The target is a minor tail protein from Caudoviricetes, the tailed bacteriophages, and the sequence shown may be just one domain of it.

Target sequence: MSLEEVENTRMIRTEHGWIPEPELDPAWPDLVKLRWNAALIRDETGLSVTVHEANYSIGGVQQTGWYSVRLRYGMTSSVSVAHSYDSAWTYLNGIRAGAQAVQNQ

Starting nanobody: QVQLVESGGGLVQAGGTLKLSCAASGSISSLLIEAWYRQAPGKQRELVASIFDGGDTYYADSVKGRFTISKDNAENTLYLRMNSLKPEDTAVYYCKAYGSENGGPGAYWGQGTQVTVSS

A model of the two together, with the target as the first chain:
């Protein structure tokens, strides 16, 4: 990876230091991309994070392209509001960053 | 290193059923995503179905309701059951796994298995 690619690439923290975020498979639809990010968070942090299509309707018509993020804590869980793809992606990365900050104390 | 081997392809008449297998072997700490892709002659490779480590699945619209992805964790084998096959399903089918090893995340492809659906 070139120096220019490093400057424009999101970095994630691992036990081996900072690495570039692995490229998404261009054949993936948005839901699969989000679920891949969630799978990485589960592997990196142990948090039980999942992504689902949100039940979001306007005038009784189900809208596509909206997502919710579920985070489980033992017997309880939280579910986010409906997010667009970009918002859901950012929300997941916030979960990762928060968990990594706690684990590095 | 991870090695993926597909099997179960072949020639079948329209309306028929096939079950593809993808056996994974080698040093794997975890598989996070497993998927089937297909590539028809002269077309781009497309995602058919995926299964995640939490059990959630995804299906392309063209196969939803006809194909089922599943995993046998004891045998470390990914399956694709294809019902109601159509000539349009003719393609080379590939499995892909995304997992982690010592040294970080990695992705692995199988060599592919041919599925041919006749009219």

The site lies along a target helix that includes V32, R35, W36, R42 and D43, and on the preceding loop, which holds D25, W28 and P29. Residues are numbered sequentially along each chain, not by an antibody scheme, and swaps always refer to the nanobody. All structures and binding effects here come from calculation rather than experiment.

## Design 1

In the starting nanobody, S30 grazes target D43, Y98 packs against target W36, and P105 brushes target I19. What does S30P/Y98R/P105N do?

Prediction: A loss, with no reliable binding pose. The three swaps cannot be separated, and the starting design stays.

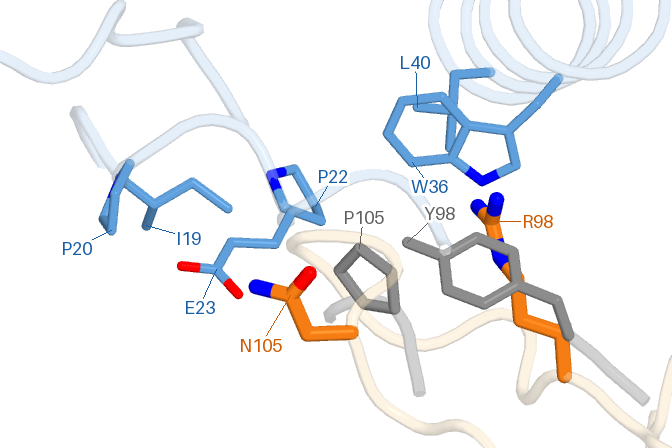
Y98R and P105N, laid onto the earlier pose near target I19, W36 and L40, with old side chains gray, new ones orange and target residues blue. Only one of the repeated predictions is pictured each time, with dashes for its possible hydrogen bonds; the text goes by what most predictions agree on, which may be fewer bonds.

## Design 2

I33, in CDR1, rests against target W28 and W36. How does the slightly smaller side chain of I33V fare?

Prediction: The swap is expected to help, and it is carried forward. V33 touches only W36 and the nanobody shifts. The benefit may lie in that repositioning, since the lost contact does not explain it.

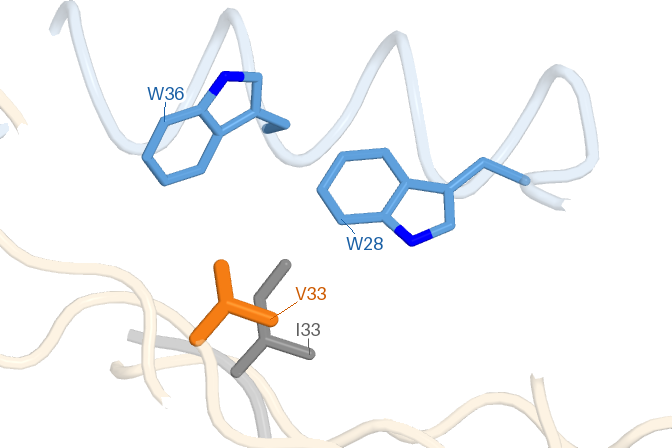
I33V beside target W28 and W36.

## Design 3

T57, in CDR2, now makes only glancing contact with target R35. What follows from T57N?

Prediction: A large loss against the best design so far. No dependable pose emerges, an effect that such a light contact does not account for.

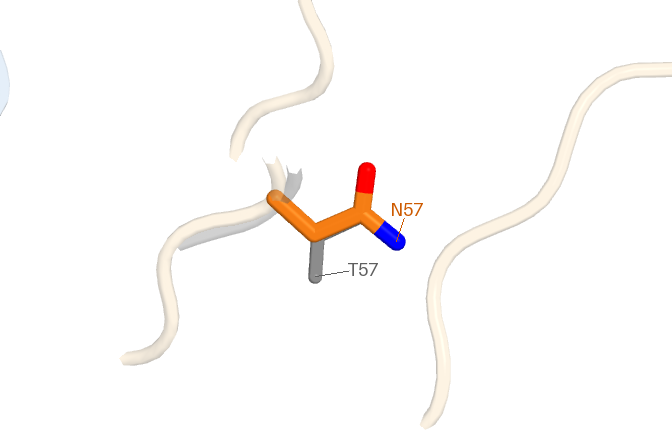
T57N, with no target residue close enough to be drawn.

## Design 4

S30 has no steady partner, D53 forms a salt bridge with target R42, and G54 just reaches the same arginine. What about S30Q/D53S/G54Y?

Prediction: This design is expected to hurt badly, and its pose is uncertain. Removing the charge that pairs with R42 is a plausible cause, though either other swap could contribute.

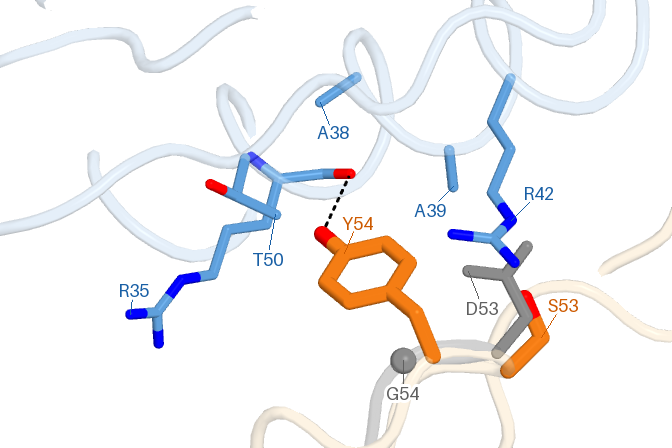
D53S and G54Y near target R35, A39, R42 and T50.

## Design 5

G54 skims target R42, while D56 packs against target R35 and forms a salt bridge with it. P105 lies on target W36 and L40 and shares a backbone hydrogen bond with target R13. How does G54D/D56S/P105R compare?

Prediction: A gain, and all three swaps are kept. In a shifted pose, D54 packs against target R42 and T50 and adds a salt bridge to R42. S56 still touches R35 without the charge pairing, and R105 only grazes target I19 and P20. A second carboxylate beside R42 may outweigh the lost contacts, but this design cannot assign the credit.

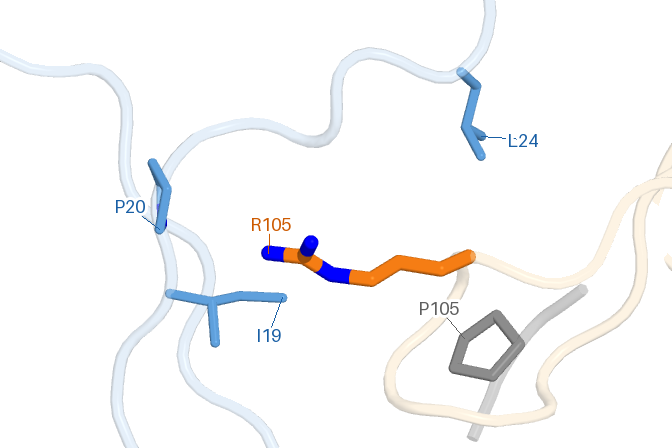
P105R near target I19, P20 and L24, with the old binder laid onto the new pose.

## Design 6

T57 now hydrogen bonds to target R35 through its backbone. Does T57F change the picture?

Prediction: Essentially no change, so design 5 remains the reference. F57 keeps the bond, which needs no particular side chain, although nanobody F52 loses touch with target W36.

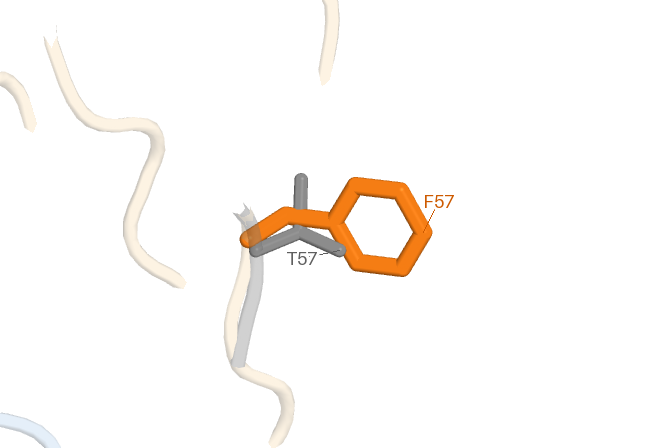
T57F, with no target residue within drawing range.

## Design 7

L32 sits against target A39, L40 and D43, and D54 pairs with target R42 while touching T50. What is the effect of L32I/D54N?

Prediction: The pair is expected to hurt considerably. The pose moves, I32 packs against W36 and L40, and neutral N54 touches R42 without a salt bridge. Nanobody S56 also leaves target R35. Both the missing charge and the differently branched side chain at 32 could matter.

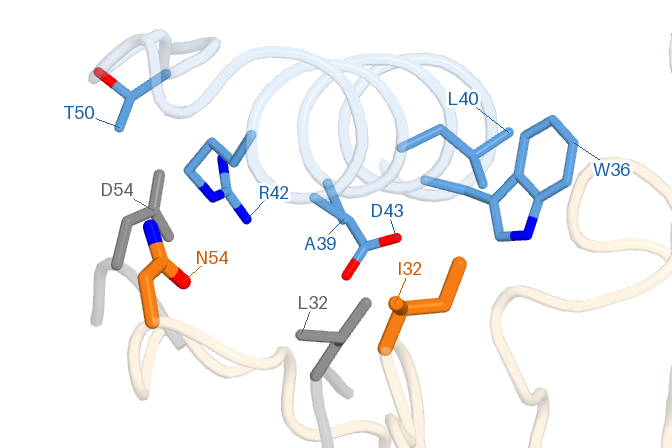
L32I and D54N among target W36, A39, L40, R42, D43 and T50.

## Design 8

D54 engages target R42 and T50, the T57 backbone bonds to target R35, and R105 lightly touches target I19 and P20. Where does D54L/T57I/R105K lead?

Prediction: To a large loss, without a trustworthy pose. Leucine cannot form a salt bridge with R42, which makes D54L a suspect, but it is not tested alone here.

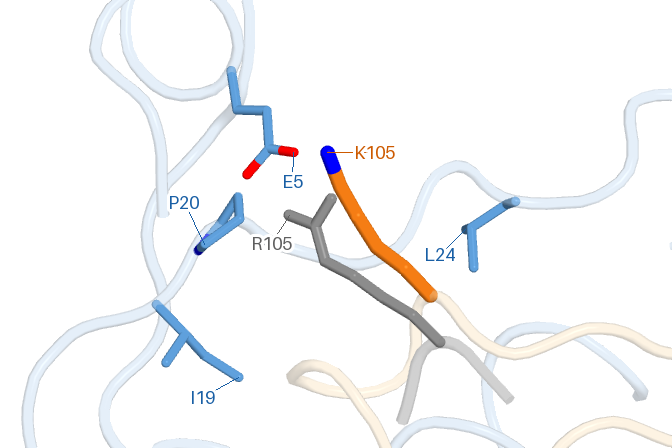
R105K near target E5, I19, P20 and L24.

## Design 9

F52 lies across target V32, R35 and W36, S56 touches target R35, and S100 hydrogen bonds to target D43. How does F52V/S56M/S100Y do?

Prediction: Binding is expected to suffer greatly, and no convincing pose is found. Valine probably covers less of the helix than the phenylalanine ring, though the two enlarged side chains might also interfere.

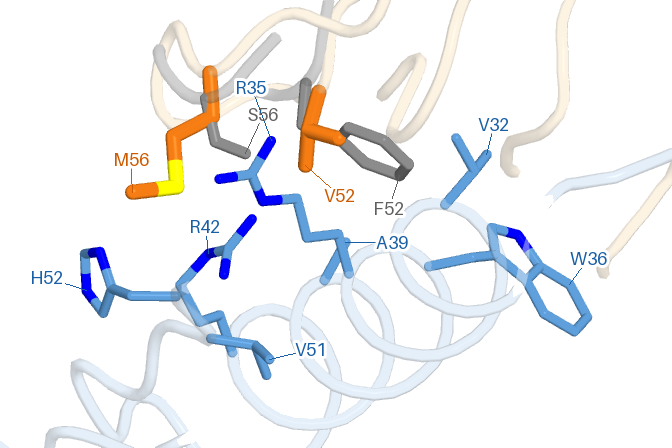
F52V and S56M near target V32, R35, W36 and R42.

## Design 10

D53 forms a salt bridge with target R42. What happens with D53W alone?

Prediction: This single swap brings a large predicted loss and leaves the pose unresolved. Lost charge, added bulk or both could be responsible. Design 4 also removes this aspartate and fares similarly, which fits a role for the charge.

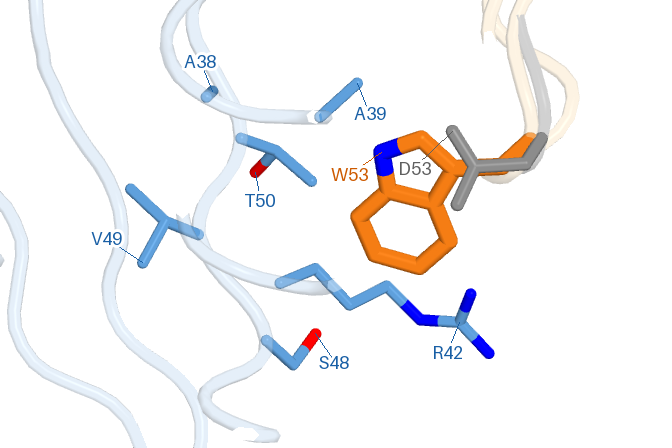
D53W near target A38, A39, R42 and T50.

## Design 11

D54 packs against target R42 and T50 and pairs its charge with R42. What does D54Q, a longer, neutral side chain, do?

Prediction: It is expected to hurt a great deal. Q54 still touches both residues, but the salt bridge disappears and the pose shifts. Contact alone apparently cannot replace the charge pairing.

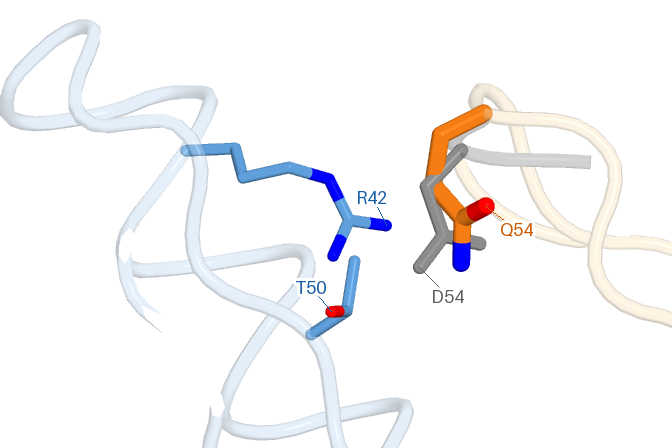
D54Q beside target R42 and T50.

## Design 12

Y58 rests on target P29 and V32, where the loop meets the helix. How does Y58M compare?

Prediction: A large loss. M58 keeps V32 but trades P29 for target L31. Aromatic rings stack well against proline, and a flexible methionine is probably a poor substitute for that flat surface.

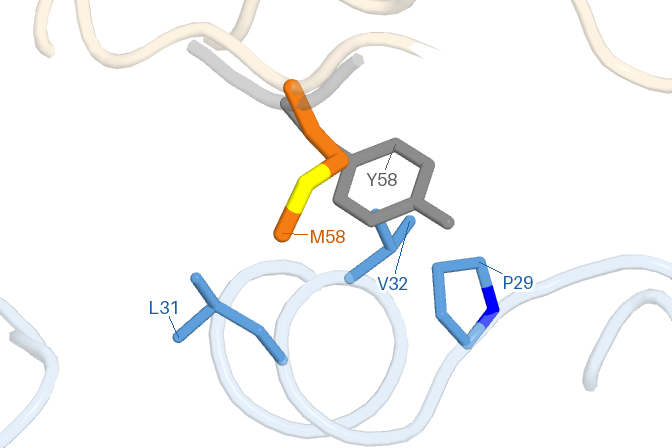
Y58M beside target P29, L31 and V32.

## Design 13

D54 touches target T50 and forms its salt bridge with R42. What does the hydrophobic swap D54L do by itself?

Prediction: The predicted loss is large. L54 retains only packing against R42, and nanobody S56 and T57 both lose their contacts with target R35. The charge pair may help hold this whole stretch of CDR2 in place.

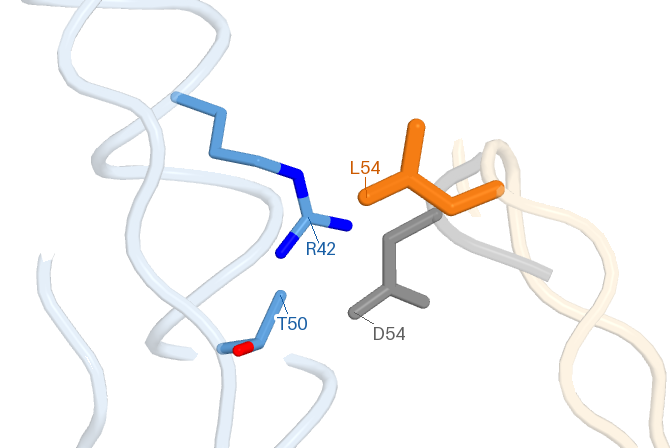
D54L beside target R42 and T50.

## Design 14

D54N keeps nearly the same shape at the position that meets target R42 and T50, but removes the charge. What is the result?

Prediction: It is expected to hurt, though less than glutamine or leucine. N54 packs against R42 with no salt bridge or T50 contact, and nanobody S56 loses target R35. Such a close mimic points to the charge itself, and the larger loss in design 7 suggests that L32I does additional harm there.

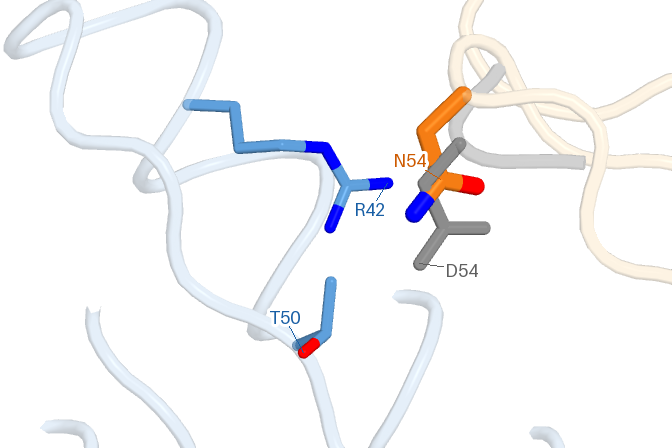
D54N beside target R42 and T50.

## Design 15

In the best design so far, Y98 of CDR3 hydrogen bonds to target D25 and packs against target W28. What comes of Y98I?

Prediction: A gain, and the swap is retained. I98 gives up the hydrogen bond and packs against target W36, while nanobody F52 gains contact with target A39. A compact hydrophobic group may suit the tryptophan surface and let the nanobody settle more closely on the helix.

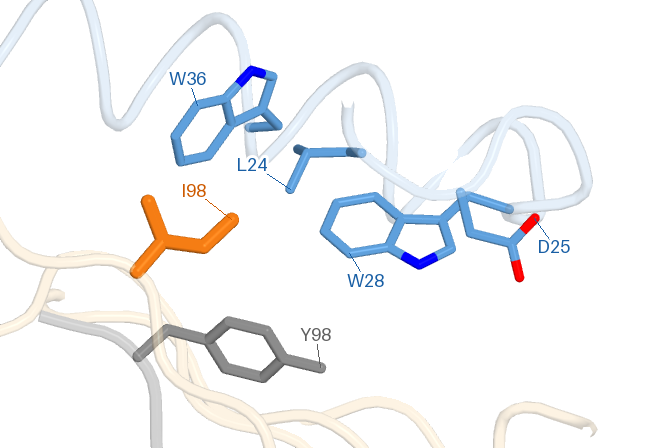
Y98I near target D25, W28 and W36.

## Design 16

Neither G106 nor A107 touches the target consistently. Does G106L/A107S make a difference?

Prediction: The outcome is about even, and design 15 stays in place. Neither new residue finds a steady partner. The pose shifts and nanobody R105 forms a salt bridge with target E44, so an extra charge pair need not bring a predicted gain.

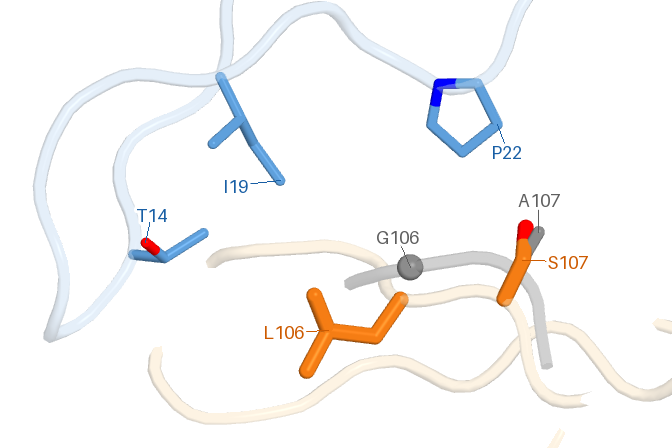
G106L and A107S near target T14, I19 and P22.

## Design 17

V33 packs against target W36, while Y108 has no lasting target contact. How does V33Y/Y108A fare?

Prediction: The pair is expected to help, and both swaps go forward. Y33 packs against target W28 and W36 and hydrogen bonds to W28. Framework residue Y37 gains packing against target D25, while A108 makes no steady contact. Tyrosine's ring and hydroxyl offer a likely explanation, though Y108A may contribute indirectly. Alongside design 2, this suggests that fit matters more than size at position 33.

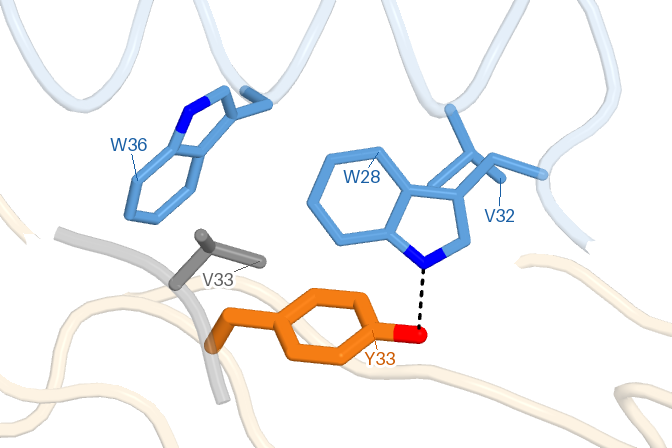
V33Y beside target W28, V32 and W36.

## Design 18

F52 now spans target V32, R35, W36 and A39, K96 forms a salt bridge with target D25, and S100 packs against target D43. What does F52W/K96T/S100W do?

Prediction: A large loss, with no credible pose. Two tryptophans may crowd the helix, and threonine cannot supply the charge that pairs with D25, but the causes remain entangled.

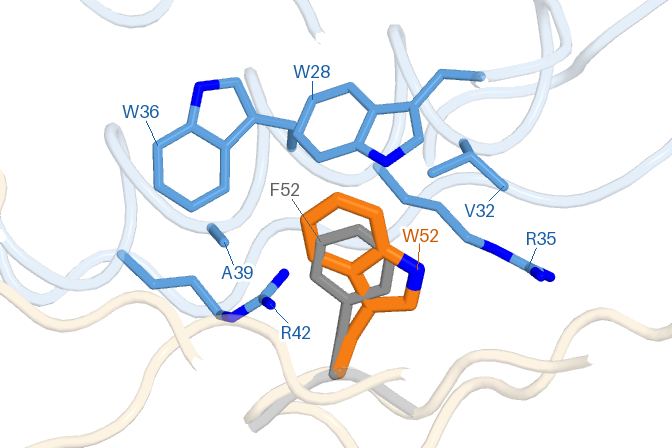
F52W laid onto the earlier pose, near target V32, R35, W36 and A39.

## Design 19

D54 meets target T50 and pairs with R42, and the T57 backbone bonds to target R35. What is the outcome of D54W/T57E?

Prediction: These swaps are expected to hurt substantially. W54 spreads over target R35, A38, A39 and T50 but leaves R42, while E57 preserves the backbone bond. The missing salt bridge fits the other replacements of D54, although T57E may share the blame.

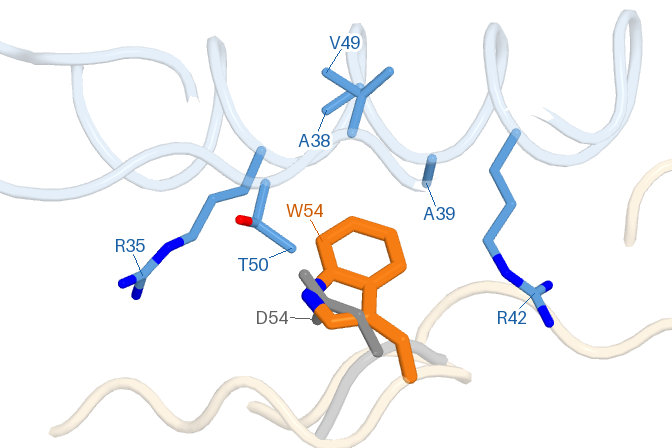
D54W among target R35, A38, A39, R42 and T50.

## What the predictions favor

The best overall is design 17, a large predicted gain over the start with a confidently modelled interface. It carries I33Y/G54D/D56S/Y98I/P105R/Y108A.

Final sequence: QVQLVESGGGLVQAGGTLKLSCAASGSISSLLYEAWYRQAPGKQRELVASIFDDGSTYYADSVKGRFTISKDNAENTLYLRMNSLKPEDTAVYYCKAIGSENGGRGAAWGQGTQVTVSS

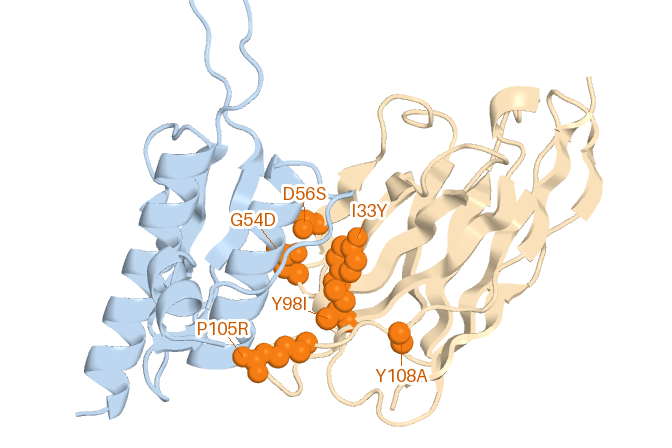
The final complex, with the target pale blue, the binder pale orange and side chains that differ from the start as orange spheres.

The predictions favor aspartates at nanobody positions 53 and 54, both paired with target R42. The evidence is strongest at 54, where every replacement of the aspartate comes with a predicted loss. At the other end of the site, nanobody K96 and Y37 supply a salt bridge and a hydrogen bond to target D25, though neither is tested alone.

Between these polar contacts, the target favors well-fitted hydrophobic and aromatic groups. Nanobody Y33 and I98 meet target W28 and W36, Y58 covers target P29 and V32, and F52 and L32 lie along the helix. Position 57 bonds through its backbone and accepts phenylalanine, although asparagine fares poorly in an earlier design.

The swaps to avoid are those that neutralize the aspartates facing R42 or trade the ring at 58 for a flexible chain. Changes at 32, 52, 96 and 100 also call for caution, since they appear only in combinations with large predicted losses.